Substitutions in an antibody Fv designed against an Ochrophyta dynein light chain

The starting design was an antibody Fv set against a helical face of dynein light chain from Ochrophyta. The binding effects described here were predicted from modelled structures, and none was measured.

Target sequence: MAEESTSEEKEVSRKVCLHRVEVPVAIKDAAILAADAAMDKYSTEKDVATDLKRIFDVAYGGTWHCVVGANYGSSITHQTTSLLFFQLDQAHVLIFCSDTPSKC

Starting design: VH: EVQLQQSGPELEKPGASVKISCKASGYISTRDVFNWVKQSNGKSLEWIGNIILILNSISYNQKFKGRATLTVDKSSSTAYMQLKSLTSEDSAVYYCARLILGPNSPDYWGQGTTLTVSS VL: DIQMTQSPASLSASVGETVTITCRASKNINDYLAWYQQKQGKSPQLLVYNADNLAEGVPSRFSGSGSGTQFSLKINSLQPEDFGSYYCQHFYYGALTFGGGTKLEIK

Binder residues carry H: or L: for the heavy or light chain, numbered sequentially along each, and target residues have no prefix. On the heavy side, H:R31 formed a salt bridge with D51, H:P103 lay against Y42 and D51, and H:S105 hydrogen-bonded to R54. H:I54, H:L55 and H:L101 covered the hydrophobic run of I55, V58, A59 and Y60, while framework H:K74 reached S5 and S7. On the light side, L:Y32 met R54 and D57, and CDR-L3 rested on V58, Y60 and G61. Each candidate was compared with the parent sequence, meaning the best design up to that point.

Candidate 1. H:R31K/L:N30K replaced the arginine that paired with D51 and leaned on I55, along with an asparagine that grazed D57, G62 and T63. It ranked lower, and no reliable pose emerged. Lysine keeps the charge but lacks arginine's broad hydrogen-bonding group, which may have mattered, though the light-chain change could also have been responsible.

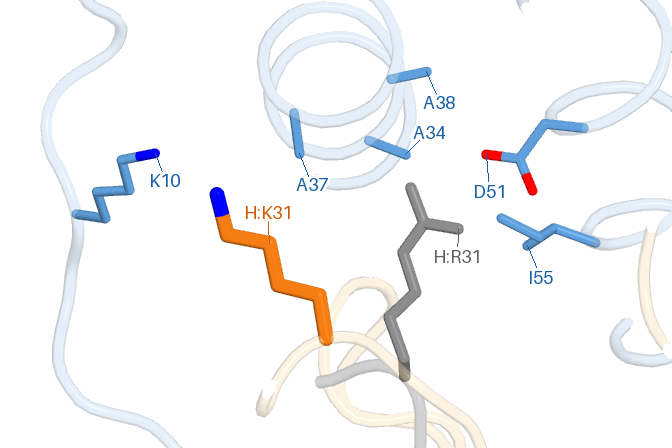
H:R31K is shown near D51 and I55, with the old side chain gray, the new one orange and target residues blue. These views use one predicted model apiece and draw its polar contacts as dashes; only those that persist from model to model count as bonds in the text.

Candidate 2. H:R31K/H:D32S/H:S105D changed the same arginine, a neighbor without a stable target contact, and the serine bonded to R54. This combination underperformed in silico and again could not be placed with confidence. The shared H:R31K cast suspicion on lysine, although it was never tested alone.

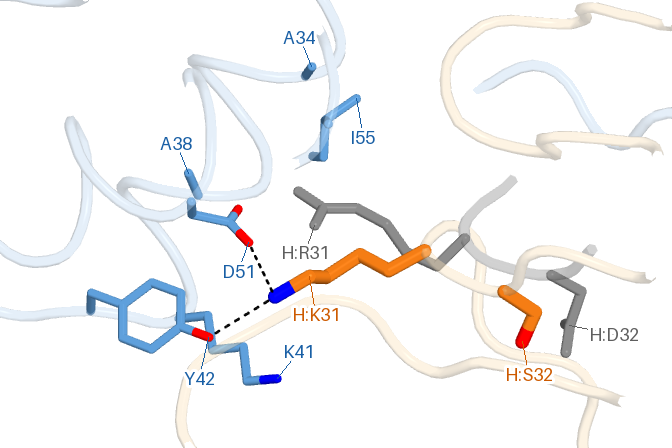
H:R31K and H:D32S are shown with A38, K41, Y42 and D51.

Candidate 3. L:Y92L/L:Y93G removed two CDR-L3 tyrosines, which had rested on G61 and Y60 respectively. The candidate came out ahead in the prediction and became the parent sequence. The pose shifted, L:L92 packed against D57, and the backbone of L:G93 hydrogen-bonded to the backbones of D57 and V58. Shedding the bulky rings plausibly let the loop settle against the end of the helix.

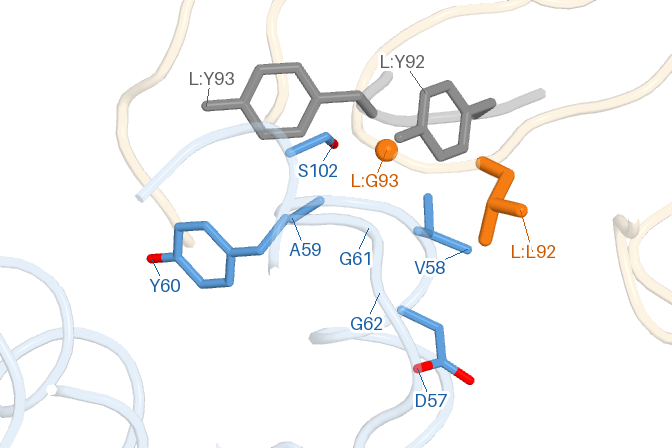
L:Y92L and L:Y93G are shown beside D57, V58, Y60 and G61.

Candidate 4. H:T30F/H:L55I altered a CDR-H1 threonine with no lasting contact and the CDR-H2 leucine over A59 and Y60. It was predicted to bind better, and both substitutions were carried forward. H:I55 kept the same partners, while H:F30 reached L33, A34 and A37. Alanines leave room on a helix surface for a flat ring, so this added hydrophobic patch was the likelier source of the gain.

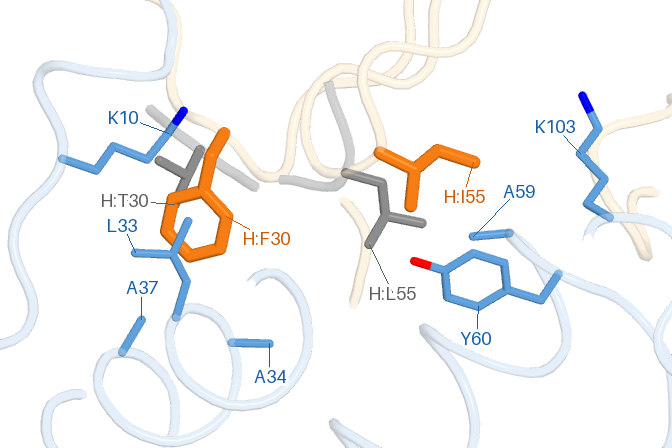
H:T30F and H:L55I are shown with L33, A34, A37, A59 and Y60.

Candidate 5. H:F30L/H:S57V exchanged that phenylalanine and a CDR-H2 serine that brushed K103. The result was a poorer predicted binder. H:V57 still only brushed K103, and H:L30 held L33 but no longer A34 or A37. Leucine seemed too short to span the patch.

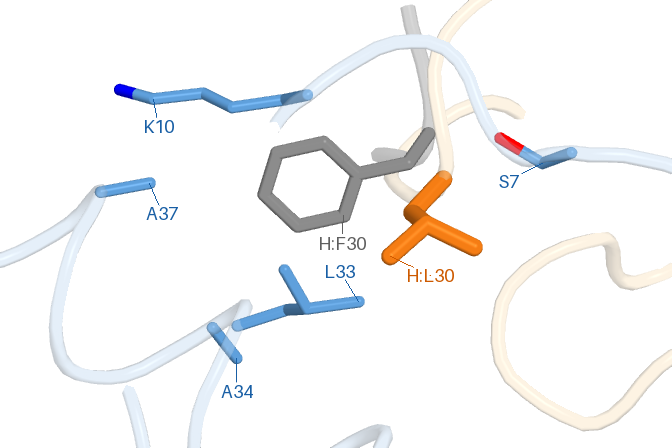
H:F30L is shown facing L33, A34 and A37.

Candidate 6. H:I52V/H:L53I/H:L101F changed an isoleucine on A59, a leucine with no steady partner, and the CDR-H3 leucine on I55 and V58. It ranked far lower. The substituted positions kept their partners, but the pose moved: H:F30 left L33 and A34, and H:R31 lost a hydrogen bond to the A34 backbone and approached the like-charged K41. A larger ring at the center may have levered CDR-H1 out of place.

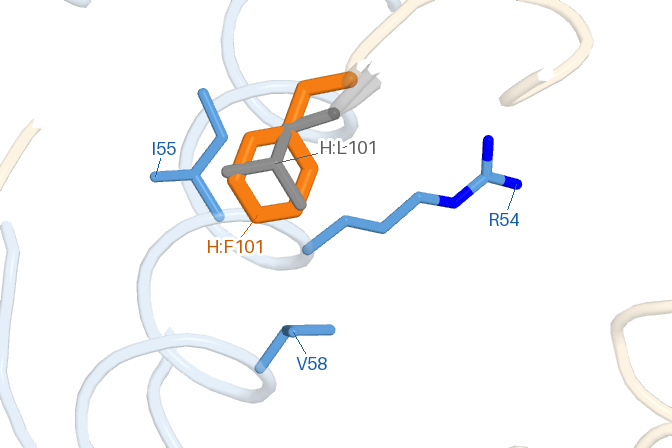
H:L101F is shown against R54, I55 and V58.

Candidate 7. H:F30L/H:S57H revisited the ring on L33, A34 and A37 and the serine near K103. The parent sequence outperformed it in silico. H:L30 again reached only L33, and H:H57 found no stable partner. In a shifted pose, L:N50 gained a hydrogen bond to R54, but H:I54 left A30, H:L101 left V58 and H:S59 lost its bond to K103. Reduced hydrophobic packing was a likely cost.

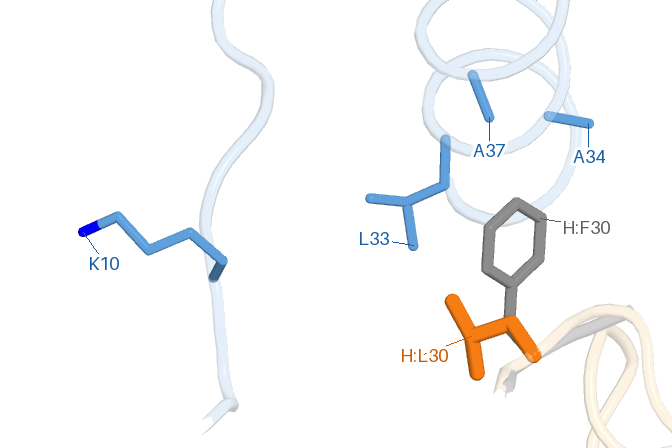
H:F30L is shown with K10, L33, A34 and A37.

Candidate 8. H:F30K/L:G94Q replaced the same ring and a glycine whose backbone bonded to that of V58. It came out behind in the prediction. L:Q94 bonded to the A59 backbone and packed on A59 and K103, and R54 gained hydrogen bonds from H:P103 and L:Y32. However, H:K30 scarcely reached L33 and H:I54 lost A30. The polar gains apparently did not repay the uncovered hydrophobic surface.

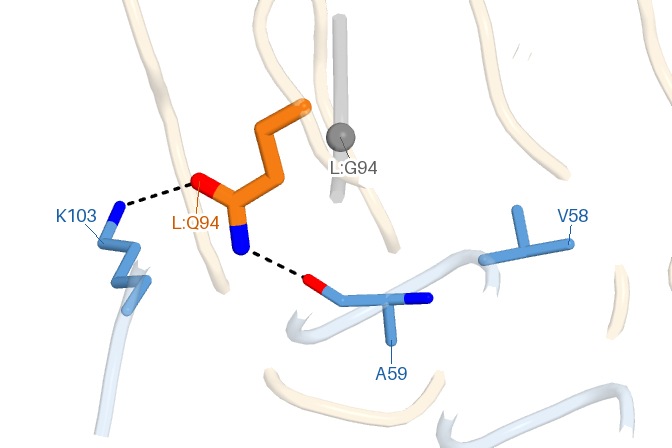
L:G94Q is shown near V58, A59 and K103.

Candidate 9. H:F30T/L:G93Y restored two starting residues, replacing the ring on the L33 patch and the glycine bonded through its backbone to D57, V58 and S102. Predicted binding was much worse. H:T30 made no steady contact, and L:Y93 packed on A59 and Y60 but kept only the V58 backbone bond. The pose shifted, trading contacts at A30, A34 and K103 for others at R54 and G61. This suggested that H:F30, L:G93 or both had underpinned the earlier gains.

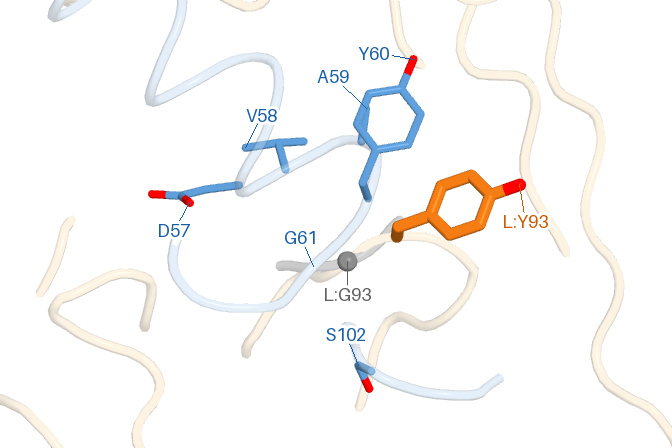
L:G93Y is shown among D57, V58, A59, Y60 and S102.

Candidate 10. H:I55V/H:G102D shortened the residue on A59 and Y60 and added an acid where glycine had skimmed D51. It ranked below the parent sequence. H:V55 kept its partners, and H:D102 formed a salt bridge with K41 and a hydrogen bond with Y42. R54 gained contacts too, but H:P103 left Y42, H:I52 left A59 and H:R31 lost its A34 bond. The new charge pair may have come at the expense of the surrounding fit.

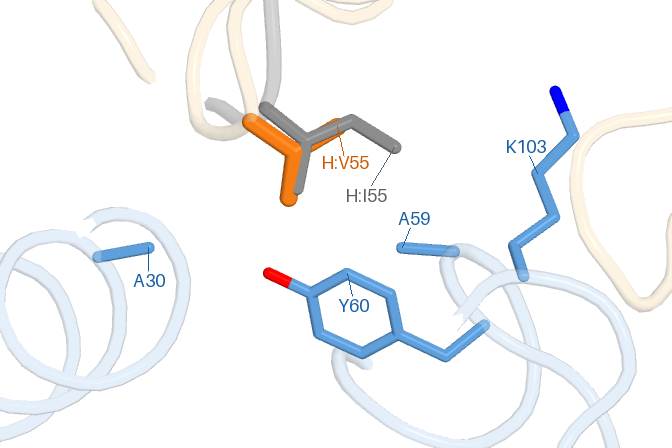
H:I55V is shown beside A59, Y60 and K103.

Candidate 11. H:I54V/H:S57G/L:G93N changed the isoleucine on A30 and I55, the serine near K103, and the backbone-bonded CDR-L3 glycine. The candidate underperformed by a wide margin in silico. H:V54 lost A30 and H:G57 had no steady contact, whereas L:N93 kept the D57 and V58 bonds, bonded to S102 and touched G61. These modest changes did not explain so large a drop, though lost reach to A30 or strain in a position suited to glycine may have contributed.

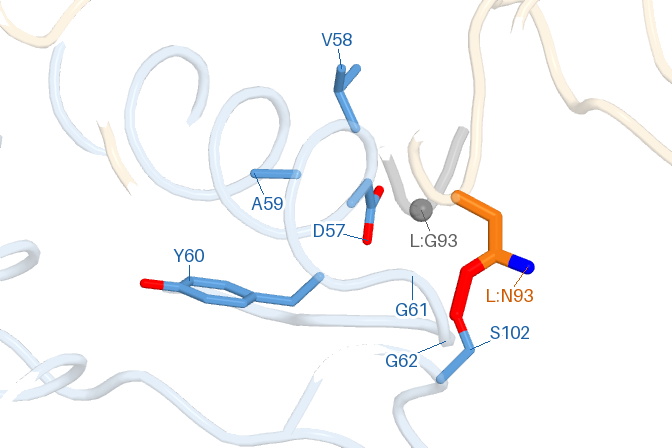
L:G93N is shown with D57, V58, G61 and S102.

Candidate 12. H:I55M/H:N56F/L:Y32E replaced the isoleucine on A59 and Y60, an asparagine without a steady partner, and the tyrosine that lay across R54, D57 and V58 and hydrogen-bonded to D57. It was predicted to bind worse. H:M55 added K103 and H:F56 reached E4. L:E32 paired with R54 but sat near the like-charged D57, and L:D31 lost its own salt bridge to R54. H:R31 also left A34 and neared K41. An acid seemed poorly suited to a spot flanked by both charges.

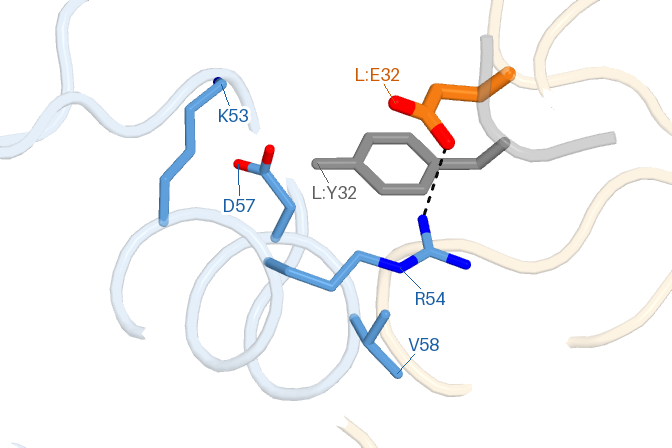
L:Y32E is shown near K53, R54, D57 and V58.

Candidate 13. H:I54L/H:P103H/H:S105D changed the isoleucine on A30 and I55, the proline on Y42 and D51, and a serine that by now had no steady contact. It ranked higher and took over as the parent sequence. H:H103 kept Y42 and D51, extended to D47 and T50, and made a backbone hydrogen bond to D51. H:L54 retained only A30, and H:D105 had no stable partner. Histidine offers a polar ring and the backbone NH that proline lacks, making it the most plausible contributor, though it was not isolated.

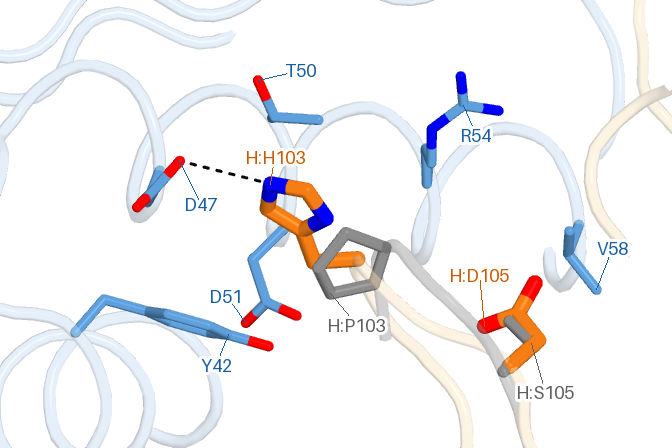
H:P103H and H:S105D are shown with Y42, D47, T50, D51 and R54.

Candidate 14. H:L101P/L:Y32A/L:G94Y replaced the leucine on I55 and V58, the tyrosine across R54, D57 and V58, and the glycine bonded to the V58 backbone. It fell far behind in the prediction, with no dependable pose. All the replaced residues had met V58, so the center of the interface was probably disrupted from several sides at once.

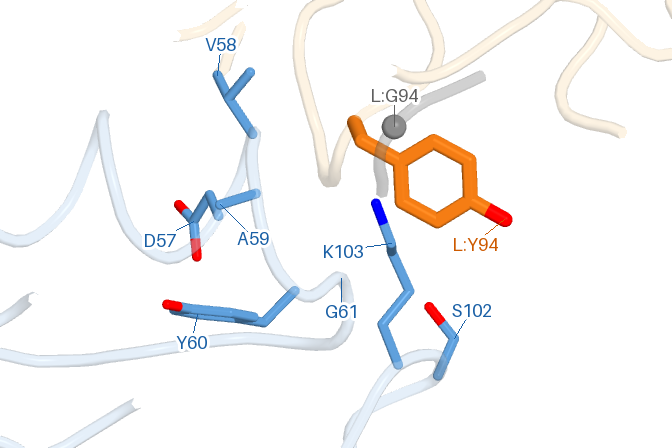
L:G94Y is shown near V58, A59, Y60 and K103.

Candidate 15. H:F30Y/L:F91M added a hydroxyl to the ring on L33, A34 and A37 and replaced the phenylalanine on V58. This was a poorer predicted binder than the parent sequence. H:Y30 touched K10, L33 and A37 but not A34, while L:M91 stayed on V58. Either the hydroxyl drew the ring off its patch or flexible methionine covered V58 less well; the pair could not be separated.

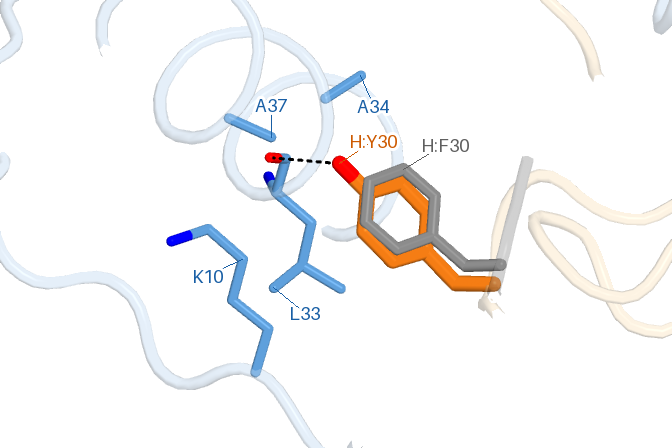
H:F30Y is shown with K10, L33, A34 and A37.

Candidate 16. H:L101T/L:Y32L put smaller residues in place of the leucine on I55 and V58 and the tyrosine on R54, D57 and V58. It ranked much lower. H:T101 kept only I55 and L:L32 only packing on D57, so both released V58. In the shifted pose L:N30 bonded to T63, but L:D31 lost R54, L:L92 lost D57, and H:R31 moved from A34 toward K41. Uncovering V58 likely loosened both chains.

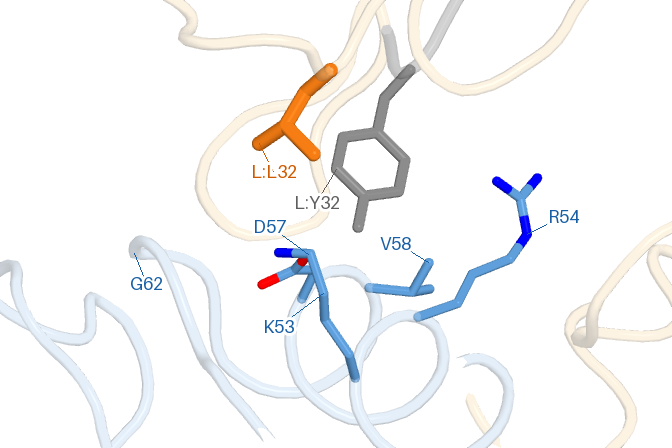
L:Y32L is shown facing R54, D57 and V58.

Candidate 17. H:F30L/H:L54V trimmed the ring on L33, A34 and A37 and the leucine on A30. It was predicted to bind far worse. H:L30 once more held only L33, H:V54 merely grazed A30 and A59, and H:S57 lost a hydrogen bond to K103. Both side chains seemed to need their length to reach this helix.

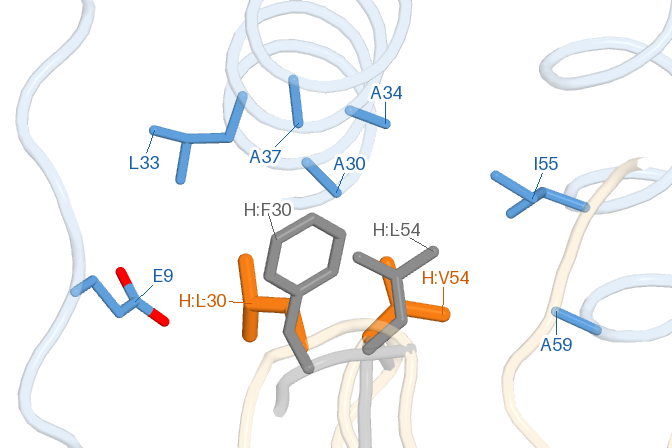
H:F30L and H:L54V are shown with A30, L33, A34, A37 and A59.

Candidate 18. H:G102V/L:Y32N/L:L92N changed a glycine skimming D51, R54 and I55, the tyrosine on R54, D57 and V58, and the leucine on D57. It underperformed heavily in silico. H:V102 made only glancing contacts, L:N32 hardly reached D57, L:N92 had no steady partner, and H:H103 lost its packing on D51. Short polar side chains apparently could not replace the nonpolar cover around D57.

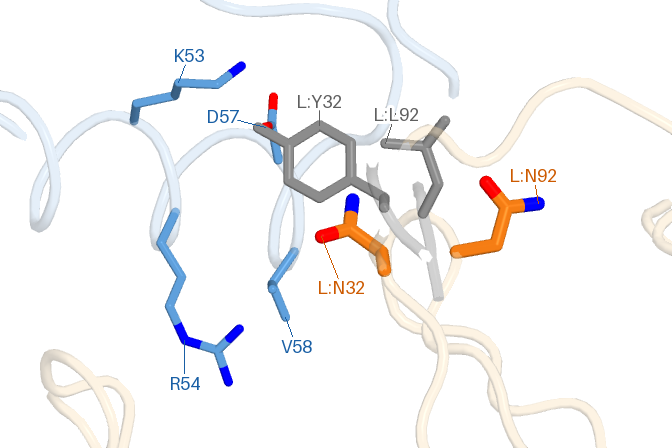
L:Y32N and L:L92N are shown near R54, D57 and V58.

Candidate 13 was the best design overall. It carried H:T30F/H:I54L/H:L55I/H:P103H/H:S105D/L:Y92L/L:Y93G, ranked far above the start, and had a confidently predicted interface.

Final design: VH: EVQLQQSGPELEKPGASVKISCKASGYISFRDVFNWVKQSNGKSLEWIGNIILLINSISYNQKFKGRATLTVDKSSSTAYMQLKSLTSEDSAVYYCARLILGHNDPDYWGQGTTLTVSS VL: DIQMTQSPASLSASVGETVTITCRASKNINDYLAWYQQKQGKSPQLLVYNADNLAEGVPSRFSGSGSGTQFSLKINSLQPEDFGSYYCQHFLGGALTFGGGTKLEIK

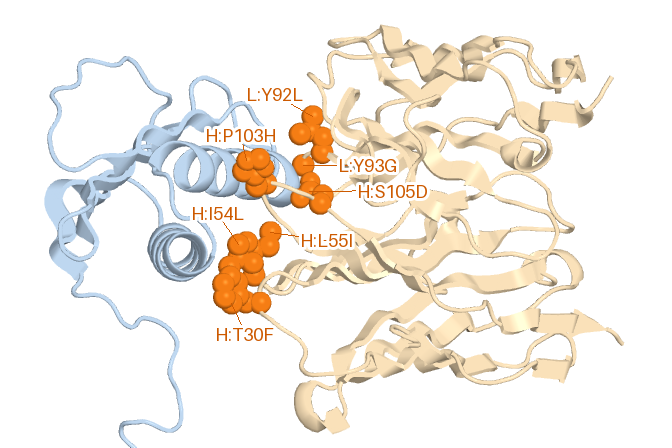
The final complex is shown with the target pale blue, the binder pale orange and side chains that differ from the start as orange spheres.

The predictions favored hydrophobic cover on both helical stretches. At the center, I55 and V58 were best served by leucine at H:101, with L:F91 and L:Y32 also closing over V58. Beside them, A59 and Y60 suited the aliphatic H:I52 and H:I55. On the other stretch, phenylalanine at H:30 spanned L33, A34 and A37, and A30 called for the reach of leucine or isoleucine at H:54.

Around that core, the favored polar contacts were arginine at H:31 for D51 and the A34 backbone, histidine at H:103 among Y42, D47, T50 and D51, and tyrosine at L:32 bonded to D57. L:D31 and L:N50 engaged R54, and H:S57 and H:S59 engaged K103. A compact CDR-L3, with L:L92 followed by two glycines, met the end of the helix backbone to backbone.

The predictions argued against shortening the hydrophobic anchors, replacing L:Y32, adding bulk at L:93 or L:94, pushing H:R31 toward K41, and buying a salt bridge at the cost of packing. Because every candidate combined substitutions, these preferences remained inferences, best supported where a pattern recurred, as at H:30 and L:32.